The target is a putative acetyltransferase.

Target sequence: MDLLIKQTSMEDFRITENITREAFWNVYKPGCNEHLVLHNLRKSQSNIKELDLVAFYNDQIVGHIISTKAMVVDSQYKEYEVLCVGPLSVLPNFQKKGIGGRLLKESIEIARSLGFRGMILFGNPDYYHRFGFRNAKEFEITTKDFQNFEPFMALELFEKAFIDVRGRFIEDESFNVNEDELNEFEKQFPYKEKQITDTQLKM

Starting nanobody, numbered sequentially along its chain: QVQLVESGGGLVQVGGSLRLSCVVSGSSFSFSIVGWYRQAPGKRREMVADITGLGVTNYAGSVKGRFTISRDNAKKTSYLQMNNVKPEDTGVYYCRLISVKGYWGQGTQVTVSS

Backbone model:
């Protein structure tokens, strides 16, 4: 098995957008917007090139992960820099081969080596718990609307990294895209049927 | 680019009312947290209130019960209704998008006179 993880080069950006579109299509809603989120994150000041990674499997790009700058804002409005993880994408035909885990582990190690305190994401607890992610409520970290729920998870990159970091998690504005922008962006991609599926009921 | 423009400041008597407005352009306003801050002469800028895209509000203790923050997403506008104003409310009022980048308005002066 020949799996290689590398920093994404600019010539592969559209490939990674296609992979993201395929991986998220119809998963959380009819269609998806995560490929547009990815597109916009790369233009944001929150972009971190070292944390934009592709996975090659037998010389084919089959997976992608990006992590970007975010913050936790406490009750005194002090701001603490953290990372937002995502999107993390593996082409459907290559899923369940450990590729996503390798991307995540490499991202974690690079983030640690760059000196970041922690990573925060929305994801399936059954998957992310094995990588050390715990529910964000354990750190007194909430969404920007003061809420917690099962998919909202955080990872300390060093011991006690969150000991004094409490408050509202705020991710880059690129994670918020409107339907008109998405409809225009979709013109650059092949037609793909939107469907209602049972994976959408887990929301 | 993102711009925030405050308006509605001016002179108001103790116990009176004033409504501030903040018009935001160049952002996806509906998802942003909008905050109002103020700065009195010789003091640090302090938070007054904020409101999330879902309408969840948060207030500084000094203004709770007297000030009301609101937003109109269609107009990309936040309002700060200031009631029963006190001399301590005098200062320059700034609106802000509470975000990773952080965007500030130019400010509007509120002066409370007796």
């Amino acid at each position: 098995m020949d799996l290689l993880i590398k920093q994404t080069s600019m010539e592969d950006f559209r490939i990674t957008e296609n992979i993201t579109r395929e991986a998220f299509w119809n998963v959380y809603k009819p269609g998806c917007n995560e490929h547009l989120v990815l597109h916009n994150l790369r233009k944001s000041q929150s972009n971190i090139k070292e944390l934009d990674l592709v996975a090659f499997y037998n010389d084919q790009i089959v997976g992608h992960i990006i992590s970007t700058k975010a913050m936790v804002v406490d009750s005194q409005y002090k701001e603490y820099e953290v990372l937002c993880v995502g999107p993390l994408s593996v082409l459907p035909n290559f899923q369940k081969k450990g590729i996503g885990g390798r991307l995540l582990k490499e991202s974690i190690e690079i983030a640690r080596s760059l000196g970041f305190r922690g990573m925060i994401l929305f994801g399936n607890p059954d998957y992310y718990h094995r990588f050390g992610f715990r529910n964000a409520k354990e750190f007194e970290i909430t969404t920007k609307d003061f809420q917690n729920f099962e998919p909202f998870m955080a990872l300390e990159l060093f011991e006690k990294a969150f000991i004094d970091v409490r408050g509202r998690f705020i991710e880059d504005e690129s994670f918020n895209v409107n339907e008109d922008e998405l409809n225009e962006f979709e013109k650059q991609f092949p037609y793909k049927e939107k469907q209602i599926t049972d994976t959408q009921l887990k929301m | 680019q993102v711009q925030l423009v405050e308006s509605g400041g001016g002179l108001v008597q103790v116990g009176g009312s004033l409504r501030l407005s903040c018009v935001v352009s160049g952002s996806s306003f509906s998802f942003s947290i909008v905050g109002w801050y103020r700065q009195a002469p010789g003091k640090r800028r302090e938070m007054v209130a904020d409101i999330t895209g879902l309408g969840v509000t948060n207030y500084a203790g000094s203004v709770k019960g007297r000030f009301t923050i609101s937003r109109d997403n269609a107009k990309k506008t936040s309002y700060l209704q200031m009631n029963n104003v006190k001399p301590e409310d005098t200062g320059v009022y700034y609106c802000r998008l509470i975000s990773v980048k952080g965007y500030w308005g130019q400010g509007t002066q509120v002066t409370v006179s007796s």

All structures and effects on binding described here come from computer prediction, with nothing measured in a laboratory.

Problem: What does D50→T do in the binder's CDR2?

Solution: Predicted affinity is much lower. D50 hydrogen-bonds to the target's Y77 and forms a salt bridge with its R168, whereas the mutant has no reliable pose. Threonine is uncharged, so losing that bridge is a likely cause.

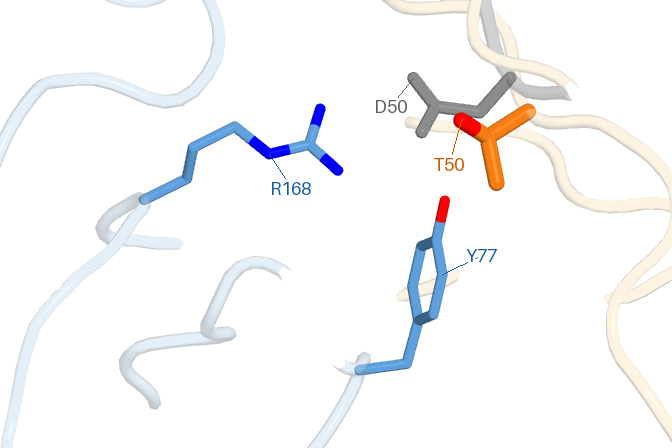
D50→T beside Y77 and R168, with the old side chain gray, the new one orange and target residues blue. Throughout, dashed lines are the polar contacts of just the one model drawn; the discussion ignores those that don't recur across predictions.

Problem: How does V56→K, also in CDR2, fare?

Solution: It underperforms in silico. V56 rests against the target's F146, and with lysine the model cannot place the binder confidently. A flexible, charged side chain is probably a poorer partner for this ring.

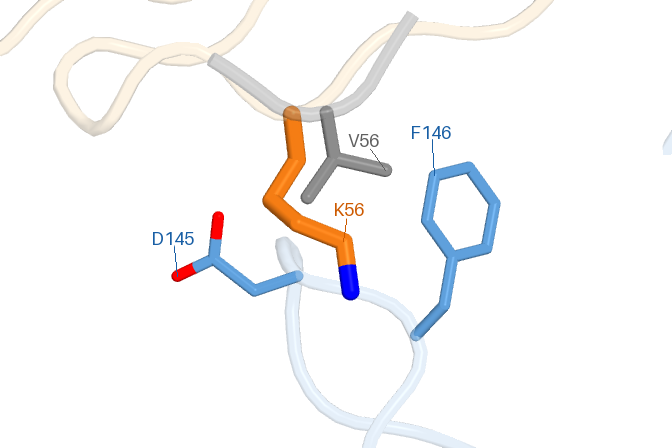
V56→K near the target's D145 and F146.

Problem: What follows from S32→F in CDR1?

Solution: Predicted affinity is higher, making this the running best. Serine has no consistent contact, while phenylalanine packs against E173 in a target helix. The binder's F31 and Y103 now reach E173 too, Y103 with a hydrogen bond, although its I33 lets go of the target's I170. The new ring may help seat its neighbors around the glutamate.

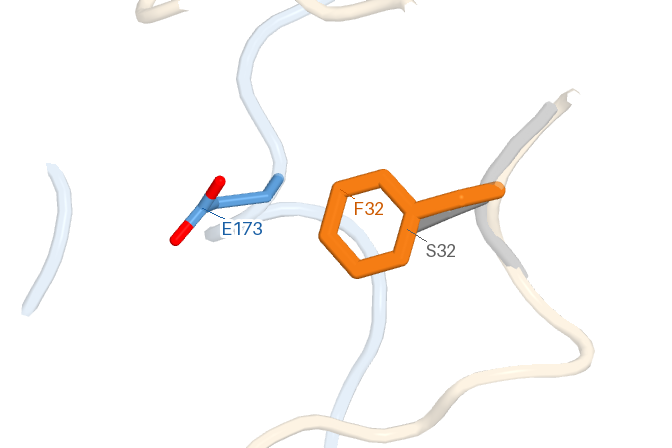
S32→F with the target's E173.

Problem: What happens with S28→G + T52→L, in CDR1 and CDR2?

Solution: The pair underperforms badly in silico and yields no dependable pose. S28 only grazes the target's N176, but T52 packs against and hydrogen-bonds to its D145. Losing threonine's hydroxyl is a plausible cause, though this trial cannot separate the mutations.

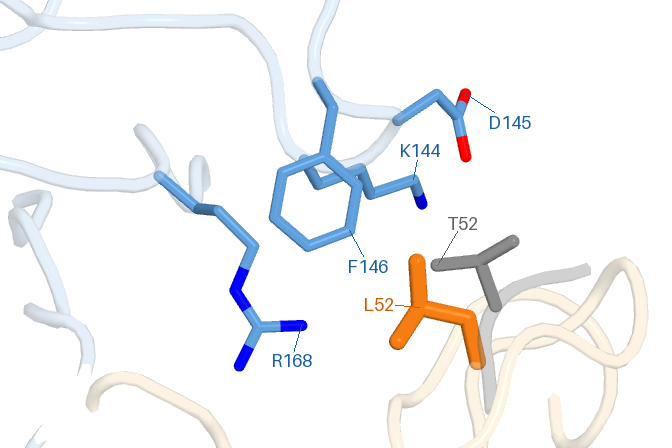
T52→L among the target's K144, D145, F146 and R168.

Problem: How does F31→M + N58→H, across the same two loops, compare?

Solution: Predicted affinity is lower. M31 keeps the backbone hydrogen bond to the target's K144 and the packing on N176, but loses E173. H58 preserves asparagine's hydrogen bond to Y77 and adds contact with F146. The missing E173 contact may matter, but either mutation could be responsible.

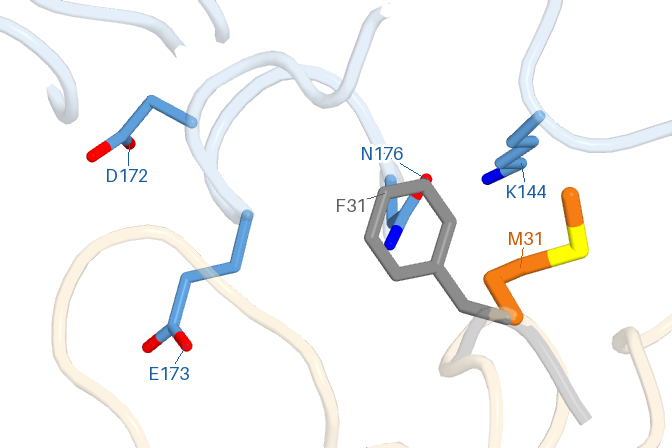
F31→M near the target's K144, D172, E173 and N176.

Problem: What is the effect of R96→F in CDR3?

Solution: The result is a much lower predicted affinity. R96 forms a salt bridge with E79 on a target strand, and without it no convincing pose emerges. Phenylalanine cannot balance that acid's charge, which probably explains the drop.

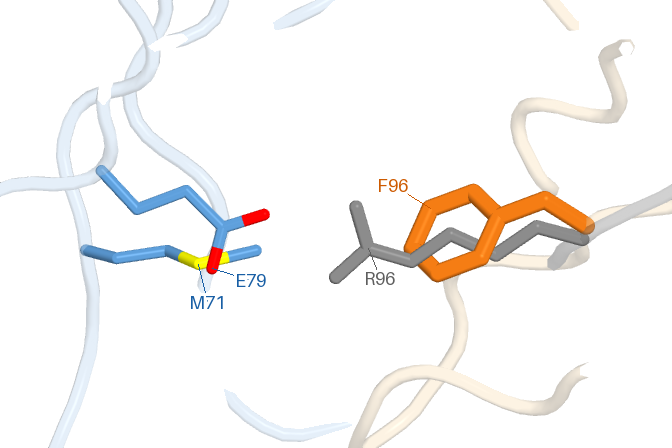
R96→F, laid onto the earlier design's pose, beside the target's M71 and E79.

Problem: How does S99→E play out in CDR3?

Solution: In silico, it underperforms by a wide margin. S99 merely brushes the target's M71, I170 and E173, yet the mutant's placement becomes uncertain. Glutamate may be too large here, and may also repel E173.

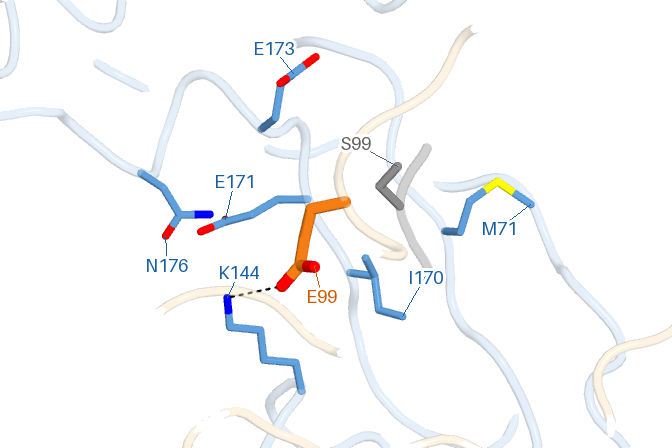
S99→E near the target's M71, I170, E171 and E173.

Problem: What about S99→V?

Solution: This also underperforms in silico, though less severely. Valine packs against the target's E173, so a firmer contact is not necessarily a gain. Together, the two substitutions suggest that a small, uncharged, polar residue suits this spot.

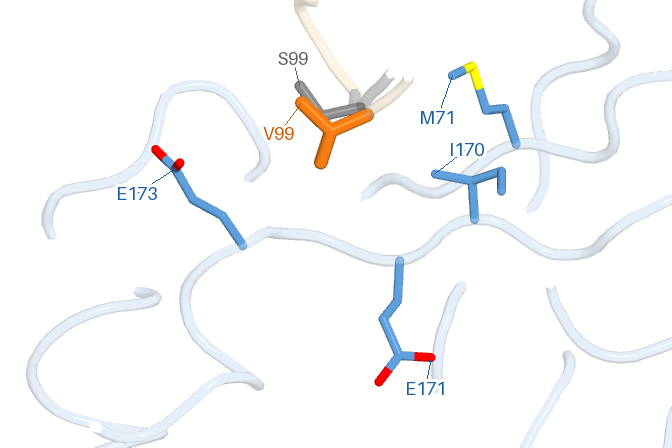
S99→V near the target's M71, I170, E171 and E173.

Problem: What comes of D50→S + Y103→W, in CDR2 and CDR3?

Solution: Predicted affinity is far lower, and the pose is unresolved. Serine gives up the charge that D50 pairs with the target's R168, while tryptophan lacks the hydroxyl that Y103 can offer E173. The outcome echoes D50→T, so tryptophan's own effect remains unknown.

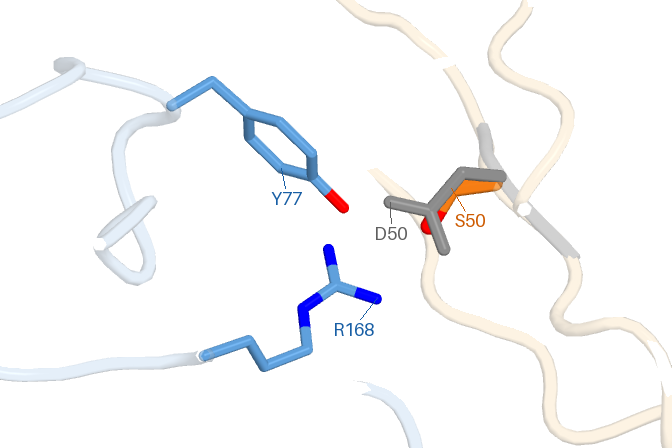
D50→S, laid onto the earlier design's pose, with the target's Y77 and R168.

Problem: Where does F31→R in CDR1 leave the design?

Solution: Its predicted affinity is much lower. R31 still lies against the target's N176 but loses E173 and the backbone hydrogen bond to K144, while the binder's N58 picks up F146. Despite the acids nearby, arginine forms no salt bridge, suggesting that shape matters more here than charge.

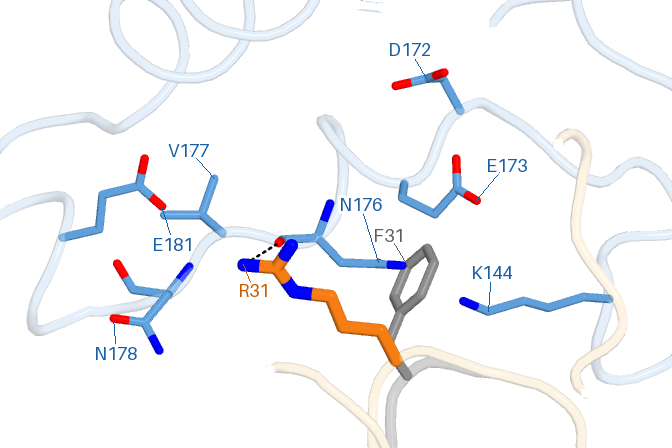
F31→R near the target's K144, D172, E173, N176 and E181.

Problem: What does I33→L change in CDR1?

Solution: The mutant underperforms in silico. I33 packs against the target's K144, whereas leucine only skims R168 and I170. The binder's Y103 also loses its packing on E173. The two side chains are isomers, so the position of the branch seems to matter.

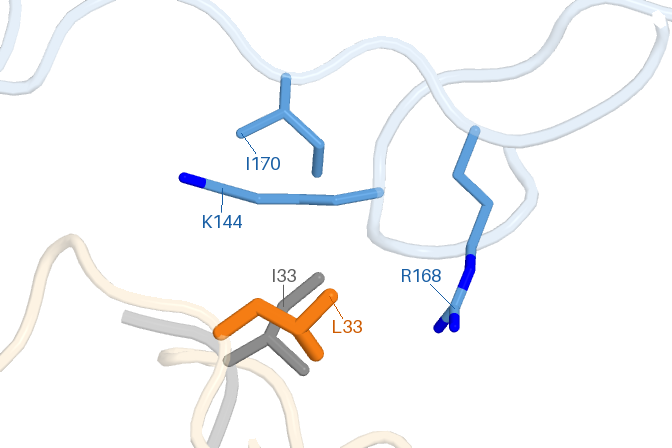
I33→L among the target's K144, R168 and I170.

Problem: How does the design respond to F31→L?

Solution: Predicted affinity comes out lower. Leucine retains the target's N176 but loses E173 and the backbone bond to K144. Methionine, arginine and leucine all miss E173, which suggests that phenylalanine's flat ring is what spans this patch.

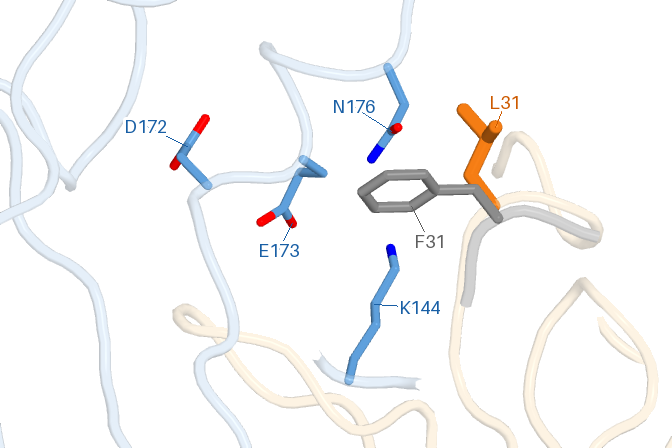
F31→L near the target's K144, D172, E173 and N176.

Problem: What does I33→Y bring?

Solution: It brings a far lower predicted affinity. Isoleucine's contact with the target's K144 gives way to a pose the model cannot settle. Given the leucine result, this looks like a snug site, probably too tight for a ring.

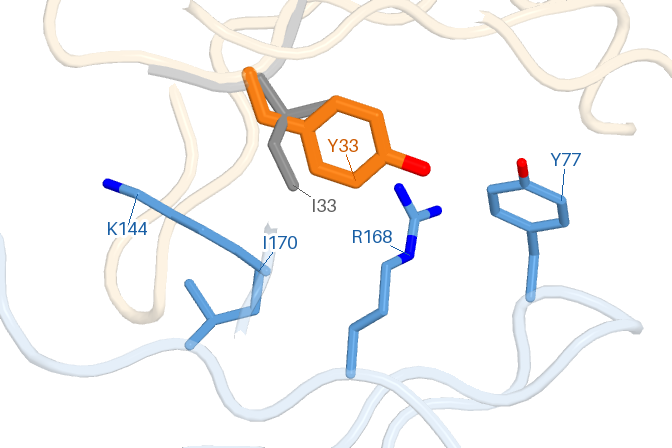
I33→Y, laid onto the earlier design's pose, amid the target's Y77, K144, R168 and I170.

Problem: How does T52→F perform in CDR2?

Solution: It underperforms heavily in silico, with no trustworthy pose. Phenylalanine adds bulk and cannot supply threonine's hydrogen bond to the target's D145. The same holds for the leucine tried earlier, so a small side chain with a hydroxyl seems preferred.

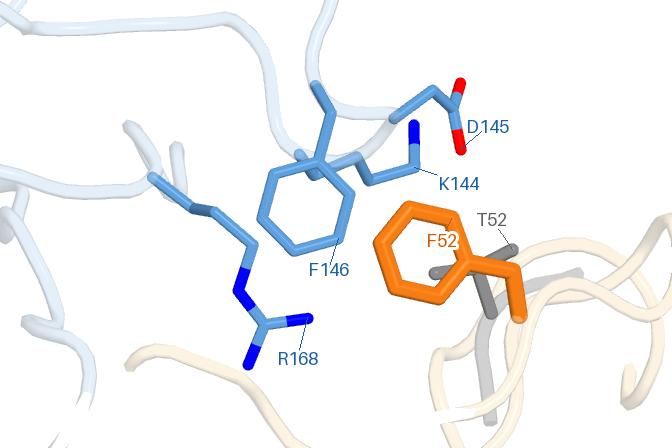
T52→F among the target's K144, D145, F146 and R168.

Problem: What is the result of V56→I in CDR2?

Solution: It outperforms in silico and joins S32→F in the running best. Isoleucine keeps valine's contact with the target's F146 and also reaches D145. Unlike lysine, it stays branched and nonpolar, and its extra carbon probably covers more of this loop.

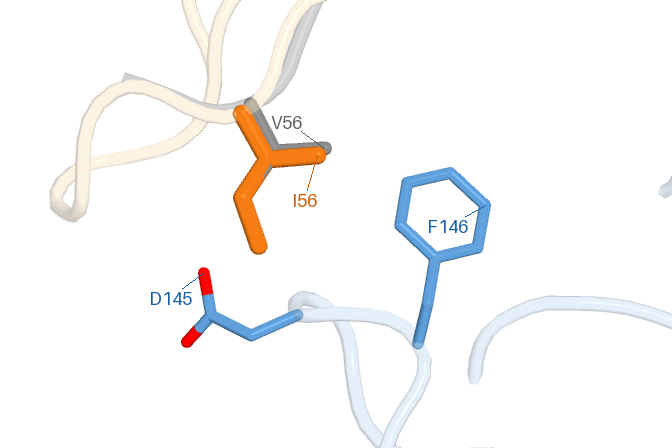
V56→I with the target's D145 and F146.

Problem: What does L54→K + N58→I do in CDR2?

Solution: Predicted affinity is higher, and both mutations are kept. K54 packs against the target's D145 as leucine does; its charge may suit that acid, but no salt bridge appears. I58 trades a hydrogen bond to Y77 for packing on F146. Neither mutation is tested alone, so the credit cannot be assigned.

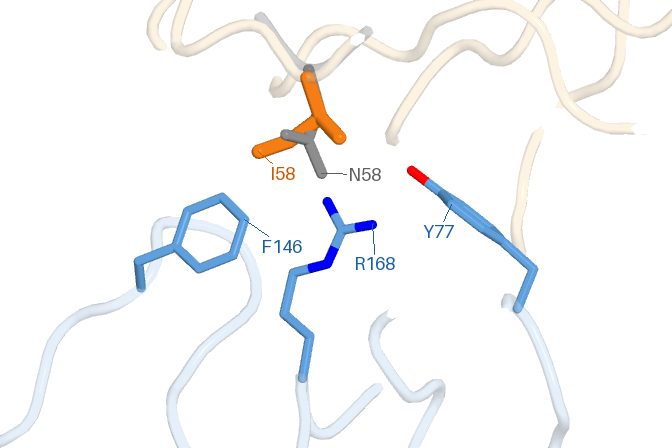
N58→I near the target's Y77, F146 and R168.

The overall best design carries S32→F + L54→K + V56→I + N58→I. It far outperforms the starting nanobody in silico, and its interface is predicted with confidence.

Final sequence: QVQLVESGGGLVQVGGSLRLSCVVSGSSFSFFIVGWYRQAPGKRREMVADITGKGITIYAGSVKGRFTISRDNAKKTSYLQMNNVKPEDTGVYYCRLISVKGYWGQGTQVTVSS

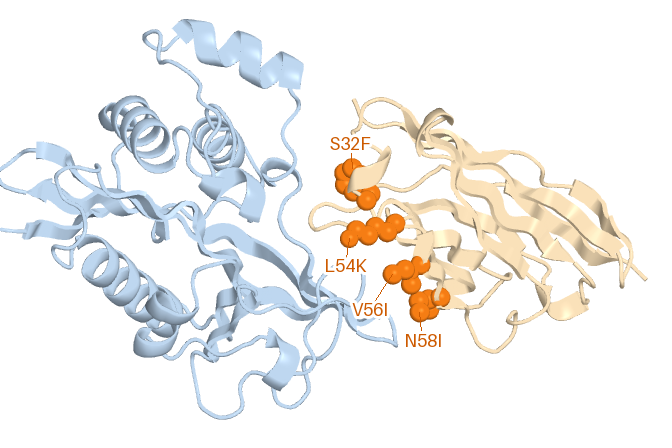
The final complex, with the target pale blue, the binder pale orange and side chains that differ from the start as orange spheres.

For this target, the predictions favor a binder that keeps three polar anchors: an acid at 50 for the target's R168 and Y77, a base at 96 for E79, and a small hydroxyl-bearing residue at 52 for D145. Around the target's helical E173, they favor the binder's aromatic F31 and F32, accompanied by Y103. The target's K144 to F146 loop is best met by isoleucine at binder positions 33 and 56, with K54 and I58 supported only as a pair. The binder's M47 and I98 against Y77, and V100 against A70, add nonpolar contacts that no trial probes.

The predictions argue against neutralizing binder positions 50 or 96, putting bulky hydrophobic residues at 52, or enlarging S99. They also disfavor replacing the ring at 31, changing the shape of I33, and placing lysine at 56.